Target, an IDEAL domain-containing protein from Bacillaceae: MTVNHGGSLGMNYFLSYINLILVSRNCSLKQARDLTMELFFKNNIDQYGKETYERFMEAYRELEQKEV

Starting binder, a nanobody (VHH): EVQLQASGGGLVQAGGSLRLSCAASGRTLIILEMAWFRQAPGKEREFVTAISTITGSTSYTDSVKGRFTISRDNAKNTVYLEMNSLKPEDTAVYYCATPVVVFDRIPTTPEQYNYWGQGTQVTVSS

A model of the two together, with the target as the first chain:
């Protein structure tokens, strides 16, 4: 994984992470977002740097649009 | 669970065209990518084409490049396969499929796809 193609974790990683939670927990998208914040980010937006959080939020926003 | 419904198959003469549709419905899974596979009698299921619903990136197997076009209509949660210049070799049951996990590259093996439609028959006569 390259940094500018995915030097931090990329959008595809978080799309997949959230989707796996949705399938395994049979939960809402908002619940999956909260679980990702707790389990991956330790409830800290800066846990892995600003860019990683931005990729997660991009993935979440994309999924939120498709859910509607 | 997600459900995939493939439709649009039929009998067509060589050189003709068909448009297949794959409609997705369901509650918890978000469709990130959709692929078409086909299976001719006595053969294994083979990759035809796929589209990322996120980036719009597409992939095509060599034998259909220039003849088939995959597209997505977000408003209908549906993926289309426009098949032109059809050949008898294109005769198969066409299946749509979607994965739970997306990759940097569109996956081309059936084992990478988690949910499958029932398929629609395409028959191309000479």
């Amino acid at each position: 994984m390259t940094v500018n193609h995915g030097g931090s974790l990329g959008m595809n990683y978080f799309l997949s992470y959230i989707n796996l939670i949705l399938v395994s927990r049979n939960c809402s998208l908002k619940q999956a977002r909260d679980l990702t914040m707790e389990l991956f980010f330790k409830n800290n937006i800066d846990q892995y740097g600003k860019e990683t959080y931005e990729r997660f939020m991009e993935a979440y926003r994309e999924l939120e649009q498709k859910e509607v | 669970e997600v459900q995939l419904q493939a439709s649009g198959g039929g009998l067509v003469q060589a050189g003709g065209s068909l448009r297949l549709s794959c409609a997705a419905s369901g509650r918890t899974l978000i469709i990130l990518e959709m692929a078409w596979f086909r299976q001719a009698p006595g053969k294994e299921r083979e990759f035809v084409t796929a589209i990322s619903t996120i980036t719009g990136s597409t992939s095509y197997t060599d034998s259909v490049k220039g003849r088939f076009t995959i597209s997505r209509d977000n408003a209908k949660n549906t993926v289309y396969l426009e098949m032109n210049s059809l050949k008898p070799e294109d005769t198969a049951v066409y299946y749509c499929a979607t994965p739970v996990v997306v990759f940097d590259r569109i996956p081309t093996t059936p084992e990478q796809y988690n949910y499958w439609g029932q398929g629609t028959q395409v028959t191309v006569s000479s």

The starting design sat on a helical surface of the target, where nonpolar Leu15, Leu20, Val23 and Leu63 lay among polar Asn12, Ser16, Asn19, Glu62 and Lys66. All three CDR loops touched this site, and both CDR1 and CDR3 made backbone hydrogen bonds to target Asn19. Residues are numbered sequentially along each chain, not by an antibody scheme. All structures and binding effects here were computed, not measured.

## Variant 1: L32P

L32P in CDR1 weakened predicted binding. The binder's Leu32 had rested against target Leu15, whereas the proline variant could not be placed reliably. Proline restricts the backbone and lacks an amide hydrogen, so it may have distorted the loop.

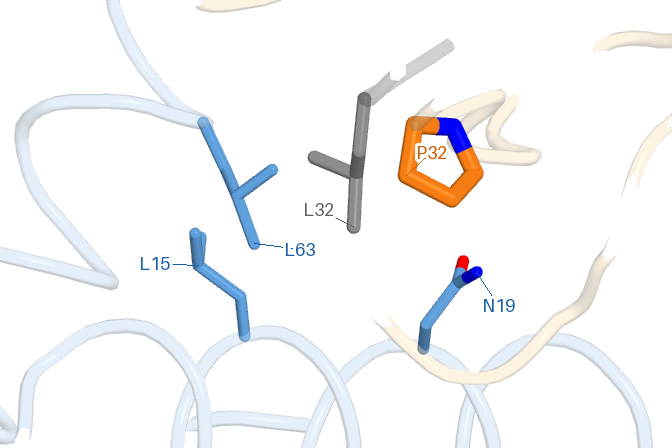
L32P with target Leu15, Asn19 and Leu63, showing the old side chain in gray, the new one in orange and target residues in blue. Dashes in these pictures mark polar contacts in a single prediction; some don't hold up in repeat predictions, and the text doesn't count them.

## Variant 2: I30L

I30L in CDR1 was predicted to be helpful and was carried forward. The backbone bond to target Asn19 remained, but the binder shifted, and this side chain moved from target Leu63 and Lys66 to Leu22 and Val23. Binder Arg27 and Leu29 gained contacts, while CDR2 lost its hold on target Lys66 and binder Val102 left target Asn12. Leucine branches farther from the backbone than isoleucine, which may have suited this nonpolar patch.

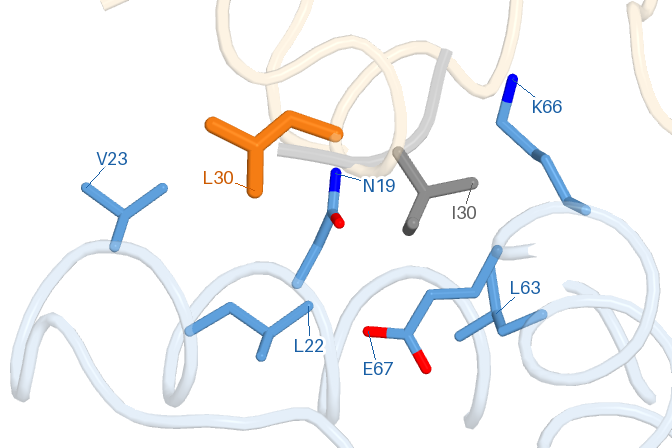
I30L with target Asn19, Leu22, Val23, Leu63 and Lys66.

## Variant 3: V100T

Predicted binding was far weaker with V100T in CDR3. Valine had packed against target Asn19, Leu20 and Val23, and with threonine no dependable arrangement emerged. The two are similar in shape, so the likely cost was putting a hydroxyl against a largely nonpolar surface.

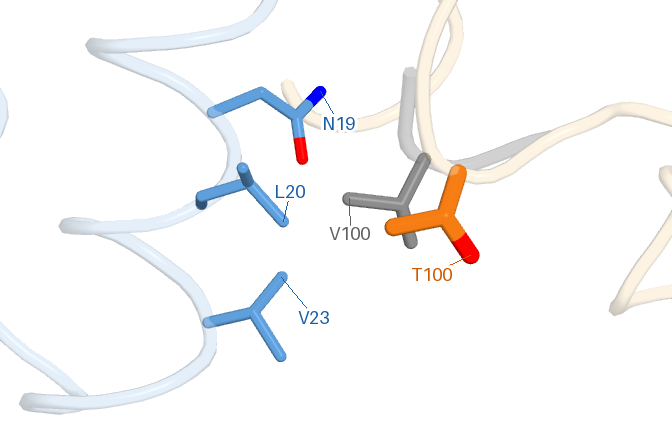
V100T with target Asn19, Leu20 and Val23.

## Variant 4: R27L

R27L in CDR1 was predicted to be harmful. Arginine had hydrogen-bonded to the target backbone at Leu22 and Cys27. Leucine, whose side chain cannot form such bonds, found no lasting contact, and binder Leu29 also came off target Leu22.

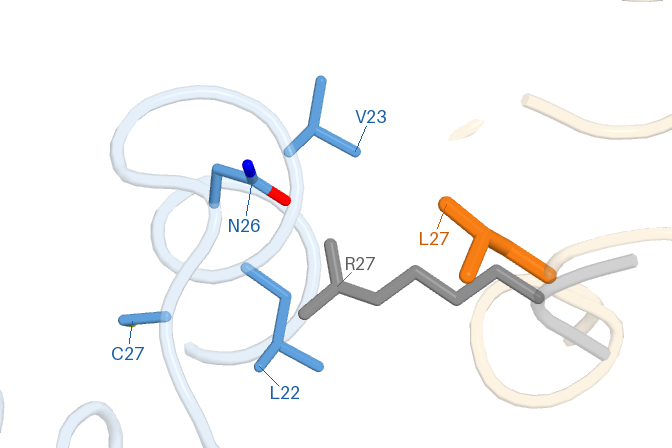
R27L with target Leu22, Asn26 and Cys27.

## Variant 5: L30F

L30F gave weaker predicted binding than the best design so far. Phenylalanine kept leucine's contacts with target Asn19, Leu22 and Val23, but binder Arg27 traded its bond to the target's Leu22 backbone for one to Asn26. The bulkier ring may have nudged the loop.

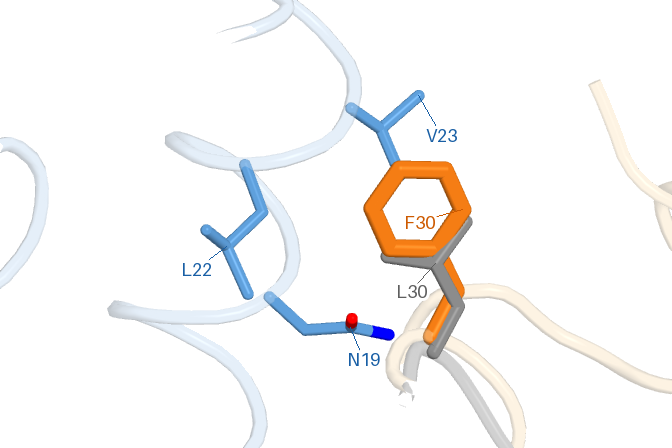
L30F with target Asn19, Leu22 and Val23.

## Variant 6: F103S

With F103S in CDR3, predicted binding weakened. The ring had lain against target Tyr13 and Ser16, whereas serine made only a backbone bond to target Asn12. The binder shifted and its Arg27 lost its bonds to the target backbone, suggesting that a CDR3 edit could unsettle CDR1 too.

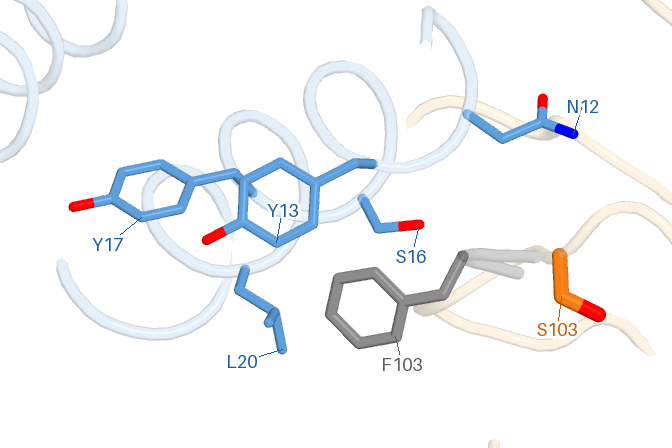
F103S with target Asn12, Tyr13 and Ser16.

## Variant 7: V102Y

The CDR3 edit V102Y was predicted to be harmful. Tyrosine kept the backbone bond to target Ser16 and added packing against target Asn12. However, binder Val101 and Phe103 both lost packing, perhaps because the large ring displaced its neighbors.

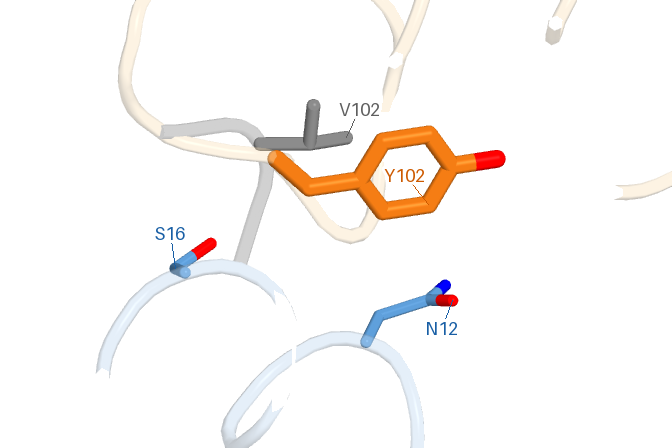
V102Y with target Asn12 and Ser16.

## Variant 8: V102I

V102I strengthened predicted binding and joined I30L in the best design so far. Like tyrosine, isoleucine reached target Asn12 and kept the backbone bond to target Ser16, but its neighbors lost nothing. One extra carbon apparently added contact without crowding the loop.

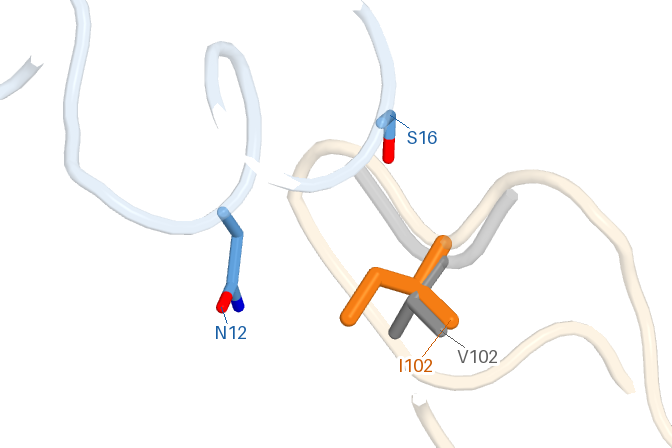
V102I with target Asn12 and Ser16.

## Variant 9: R27I

Predicted binding was weaker after R27I. Arginine's bonds to the backbone of target Leu22 and Cys27 disappeared, as did its packing against Leu22, and isoleucine made no stable contact. Together with R27L, this suggested a need for a long hydrogen-bond donor.

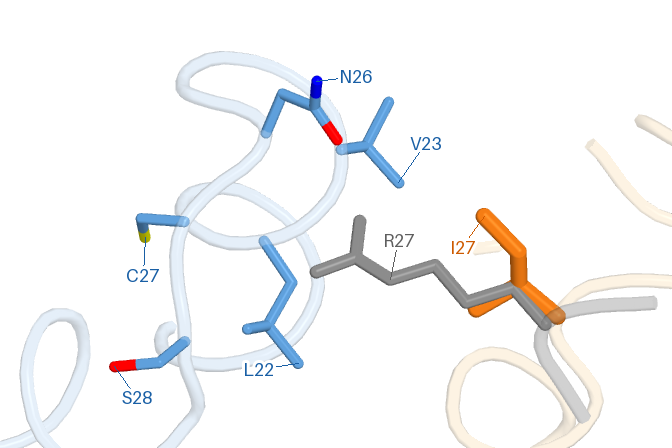
R27I with target Leu22, Asn26 and Cys27.

## Variant 10: L30S

L30S was predicted to be harmful. Serine preserved the backbone bond to target Asn19 but gave up the packing against target Leu22 and Val23. It was probably too small and polar to cover that patch.

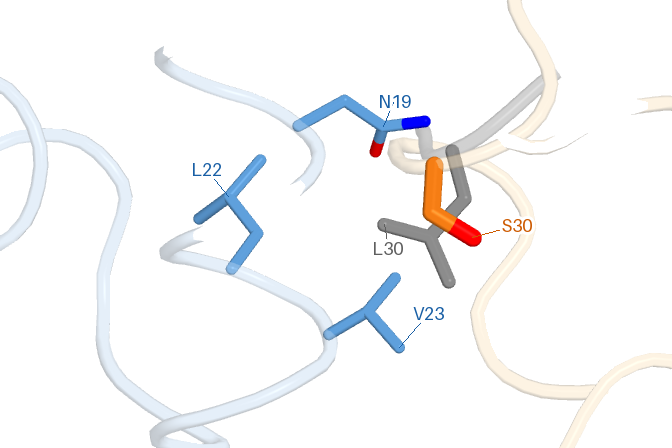
L30S with target Asn19, Leu22 and Val23.

## Variant 11: F103R

F103R led to weaker predicted binding. In the best design so far, phenylalanine touched target Met1, Tyr13 and Ser16, with backbone bonds to Asn12 and Ser16. Arginine only grazed target Asn12, and binder Ile54 left target Leu15. A flexible, charged chain seemed a poor substitute for the ring.

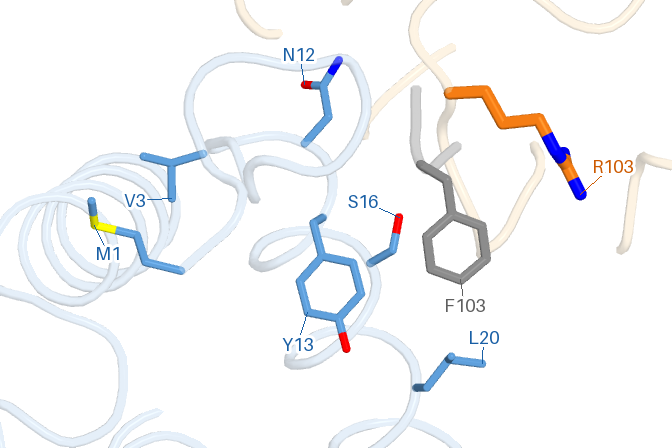
F103R with target Met1, Asn12, Tyr13 and Ser16.

## Variant 12: L32D

The edit L32D was predicted to be harmful. Leucine had packed against target Leu15 and Asn19. Aspartate still touched Leu15, hydrogen-bonded to Asn19 and formed a salt bridge with target Lys66. Meanwhile, binder Leu29 lost target Lys66, and binder Val100 lost target Leu20. The new polar bonds may not have repaid the lost packing and the cost of stripping water from a charge.

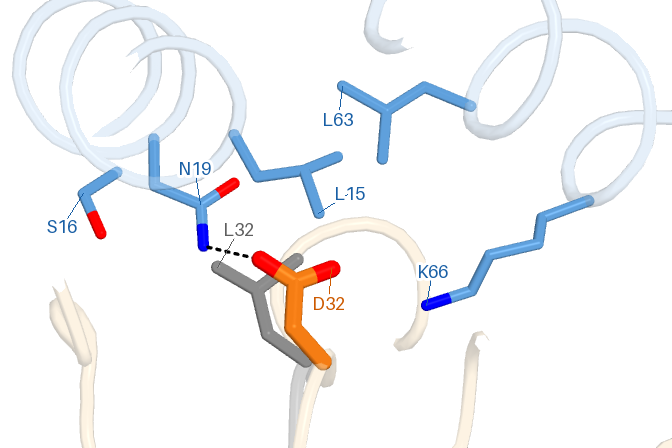
L32D with target Leu15, Asn19 and Lys66.

## Variant 13: I102A

I102A made predicted binding far weaker. Alanine retained the contacts with target Asn12 and Ser16 and even touched target Leu15, so the contacts did not explain the drop. Isoleucine may have filled the space better or stiffened the loop.

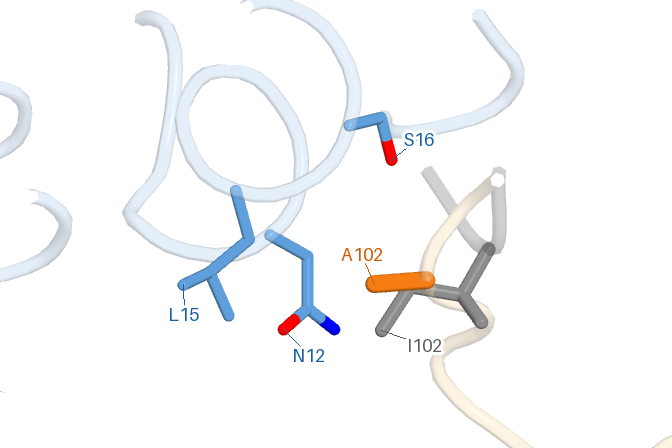
I102A with target Asn12, Leu15 and Ser16.

## Variant 14: I31Q

I31Q in CDR1 was predicted to be very harmful. Isoleucine's only contact had been a backbone bond to target Lys66, and glutamine held none consistently. Although nearby residues found new partners, binder Leu30 lost its backbone bond to target Asn19, and binder Leu32 and Ile54 lost packing. Isoleucine may therefore have supported the loop's shape.

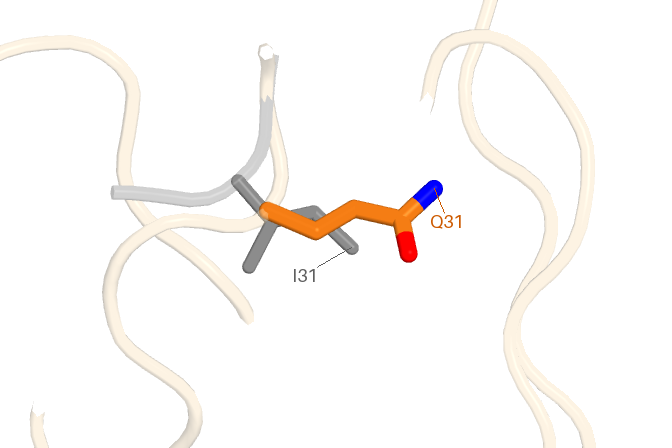
I31Q, with no target residue near enough to be drawn.

## Variant 15: L29F

Predicted binding weakened with L29F in CDR1. The binder's leucine had fitted against target Leu22, Leu63, Lys66 and Glu67, and phenylalanine kept all but Leu63. Binder Thr53 gained a bond to target Lys66, but binder Arg27, Leu30 and Ile54 lost packing, suggesting that the ring fitted less snugly.

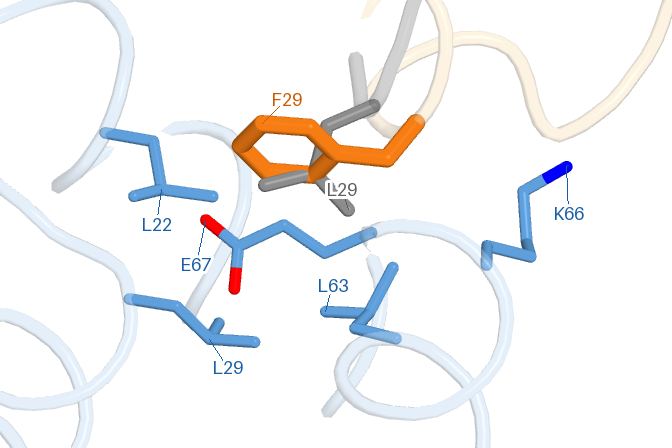
Binder edit L29F with target Leu22, Leu63, Lys66 and Glu67.

## Variant 16: P107N

P107N in CDR3 gave stronger predicted binding and was kept alongside I30L and V102I. Neither proline nor asparagine made a lasting contact with the target, so the contacts offered no explanation. A change in the loop's flexibility was one possibility.

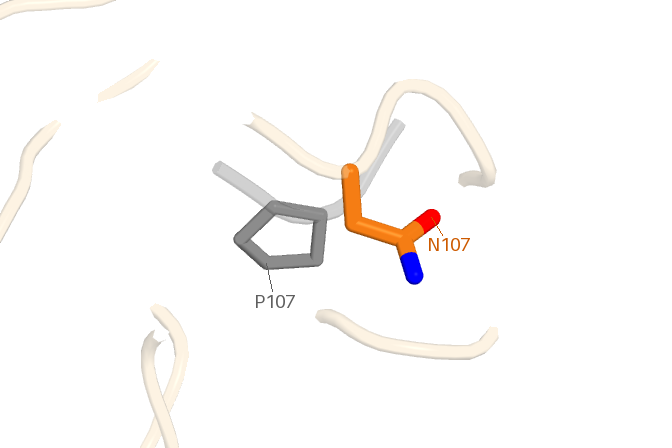
P107N, with no target residue near enough to be drawn.

## Variant 17: L30Q

L30Q was predicted to be harmful. Glutamine kept the backbone bond to target Asn19 but left target Leu22 and Val23, instead touching Leu63 and hydrogen-bonding to Glu67. Binder Arg27 lost its hold on target Leu22 and Cys27. The polar side chain seemingly drew CDR1 into a less favorable position.

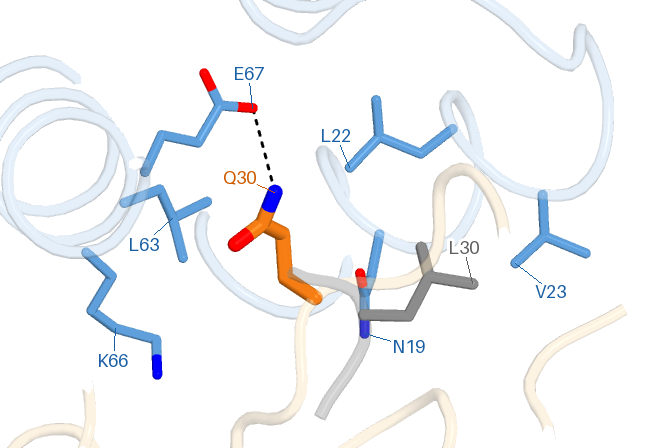
L30Q with target Asn19, Leu22, Val23, Leu63 and Glu67.

## The final design and what the target wants

The best design overall carried I30L, V102I and P107N, and its predicted binding was far stronger than that of the starting design, with a confidently modelled interface.

Final sequence: EVQLQASGGGLVQAGGSLRLSCAASGRTLLILEMAWFRQAPGKEREFVTAISTITGSTSYTDSVKGRFTISRDNAKNTVYLEMNSLKPEDTAVYYCATPVVIFDRINTTPEQYNYWGQGTQVTVSS

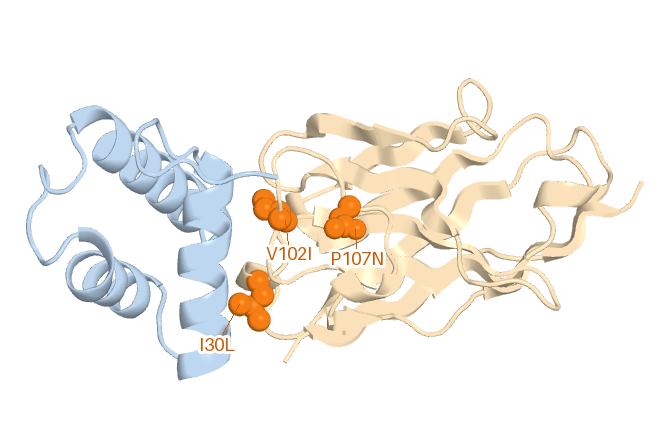
The whole final complex, with the target in pale blue, the binder in pale orange and the side chains that differ from the start as orange spheres.

The predictions favored a binder that gripped the target's helices mainly through CDR1 and CDR3, surrounding backbone hydrogen bonds to target Asn12, Ser16, Asn19 and Lys66 with nonpolar packing. In the binder's CDR1, they favored arginine at 27 to reach the target backbone, leucines at 29, 30 and 32 to cover nonpolar patches, and isoleucine at 31, perhaps to shape the loop.

In CDR3, they favored nonpolar valine at 100, medium-sized, branched isoleucine at 102 and phenylalanine at 103, although the final model showed only a backbone bond for that last residue. Asparagine was preferred to proline at 107, without steady contact. Binder Thr28, Ile54, Val101 and Asp104 also met the target, but no alternatives were tried there.

The predictions argued against aromatic rings at binder positions 29, 30 and 102, alanine at 102, proline at 32 and aliphatic replacements for Arg27. They also disfavored every polar or charged replacement tried at 30, 31, 32, 100 and 103, even those that added a hydrogen bond or a salt bridge.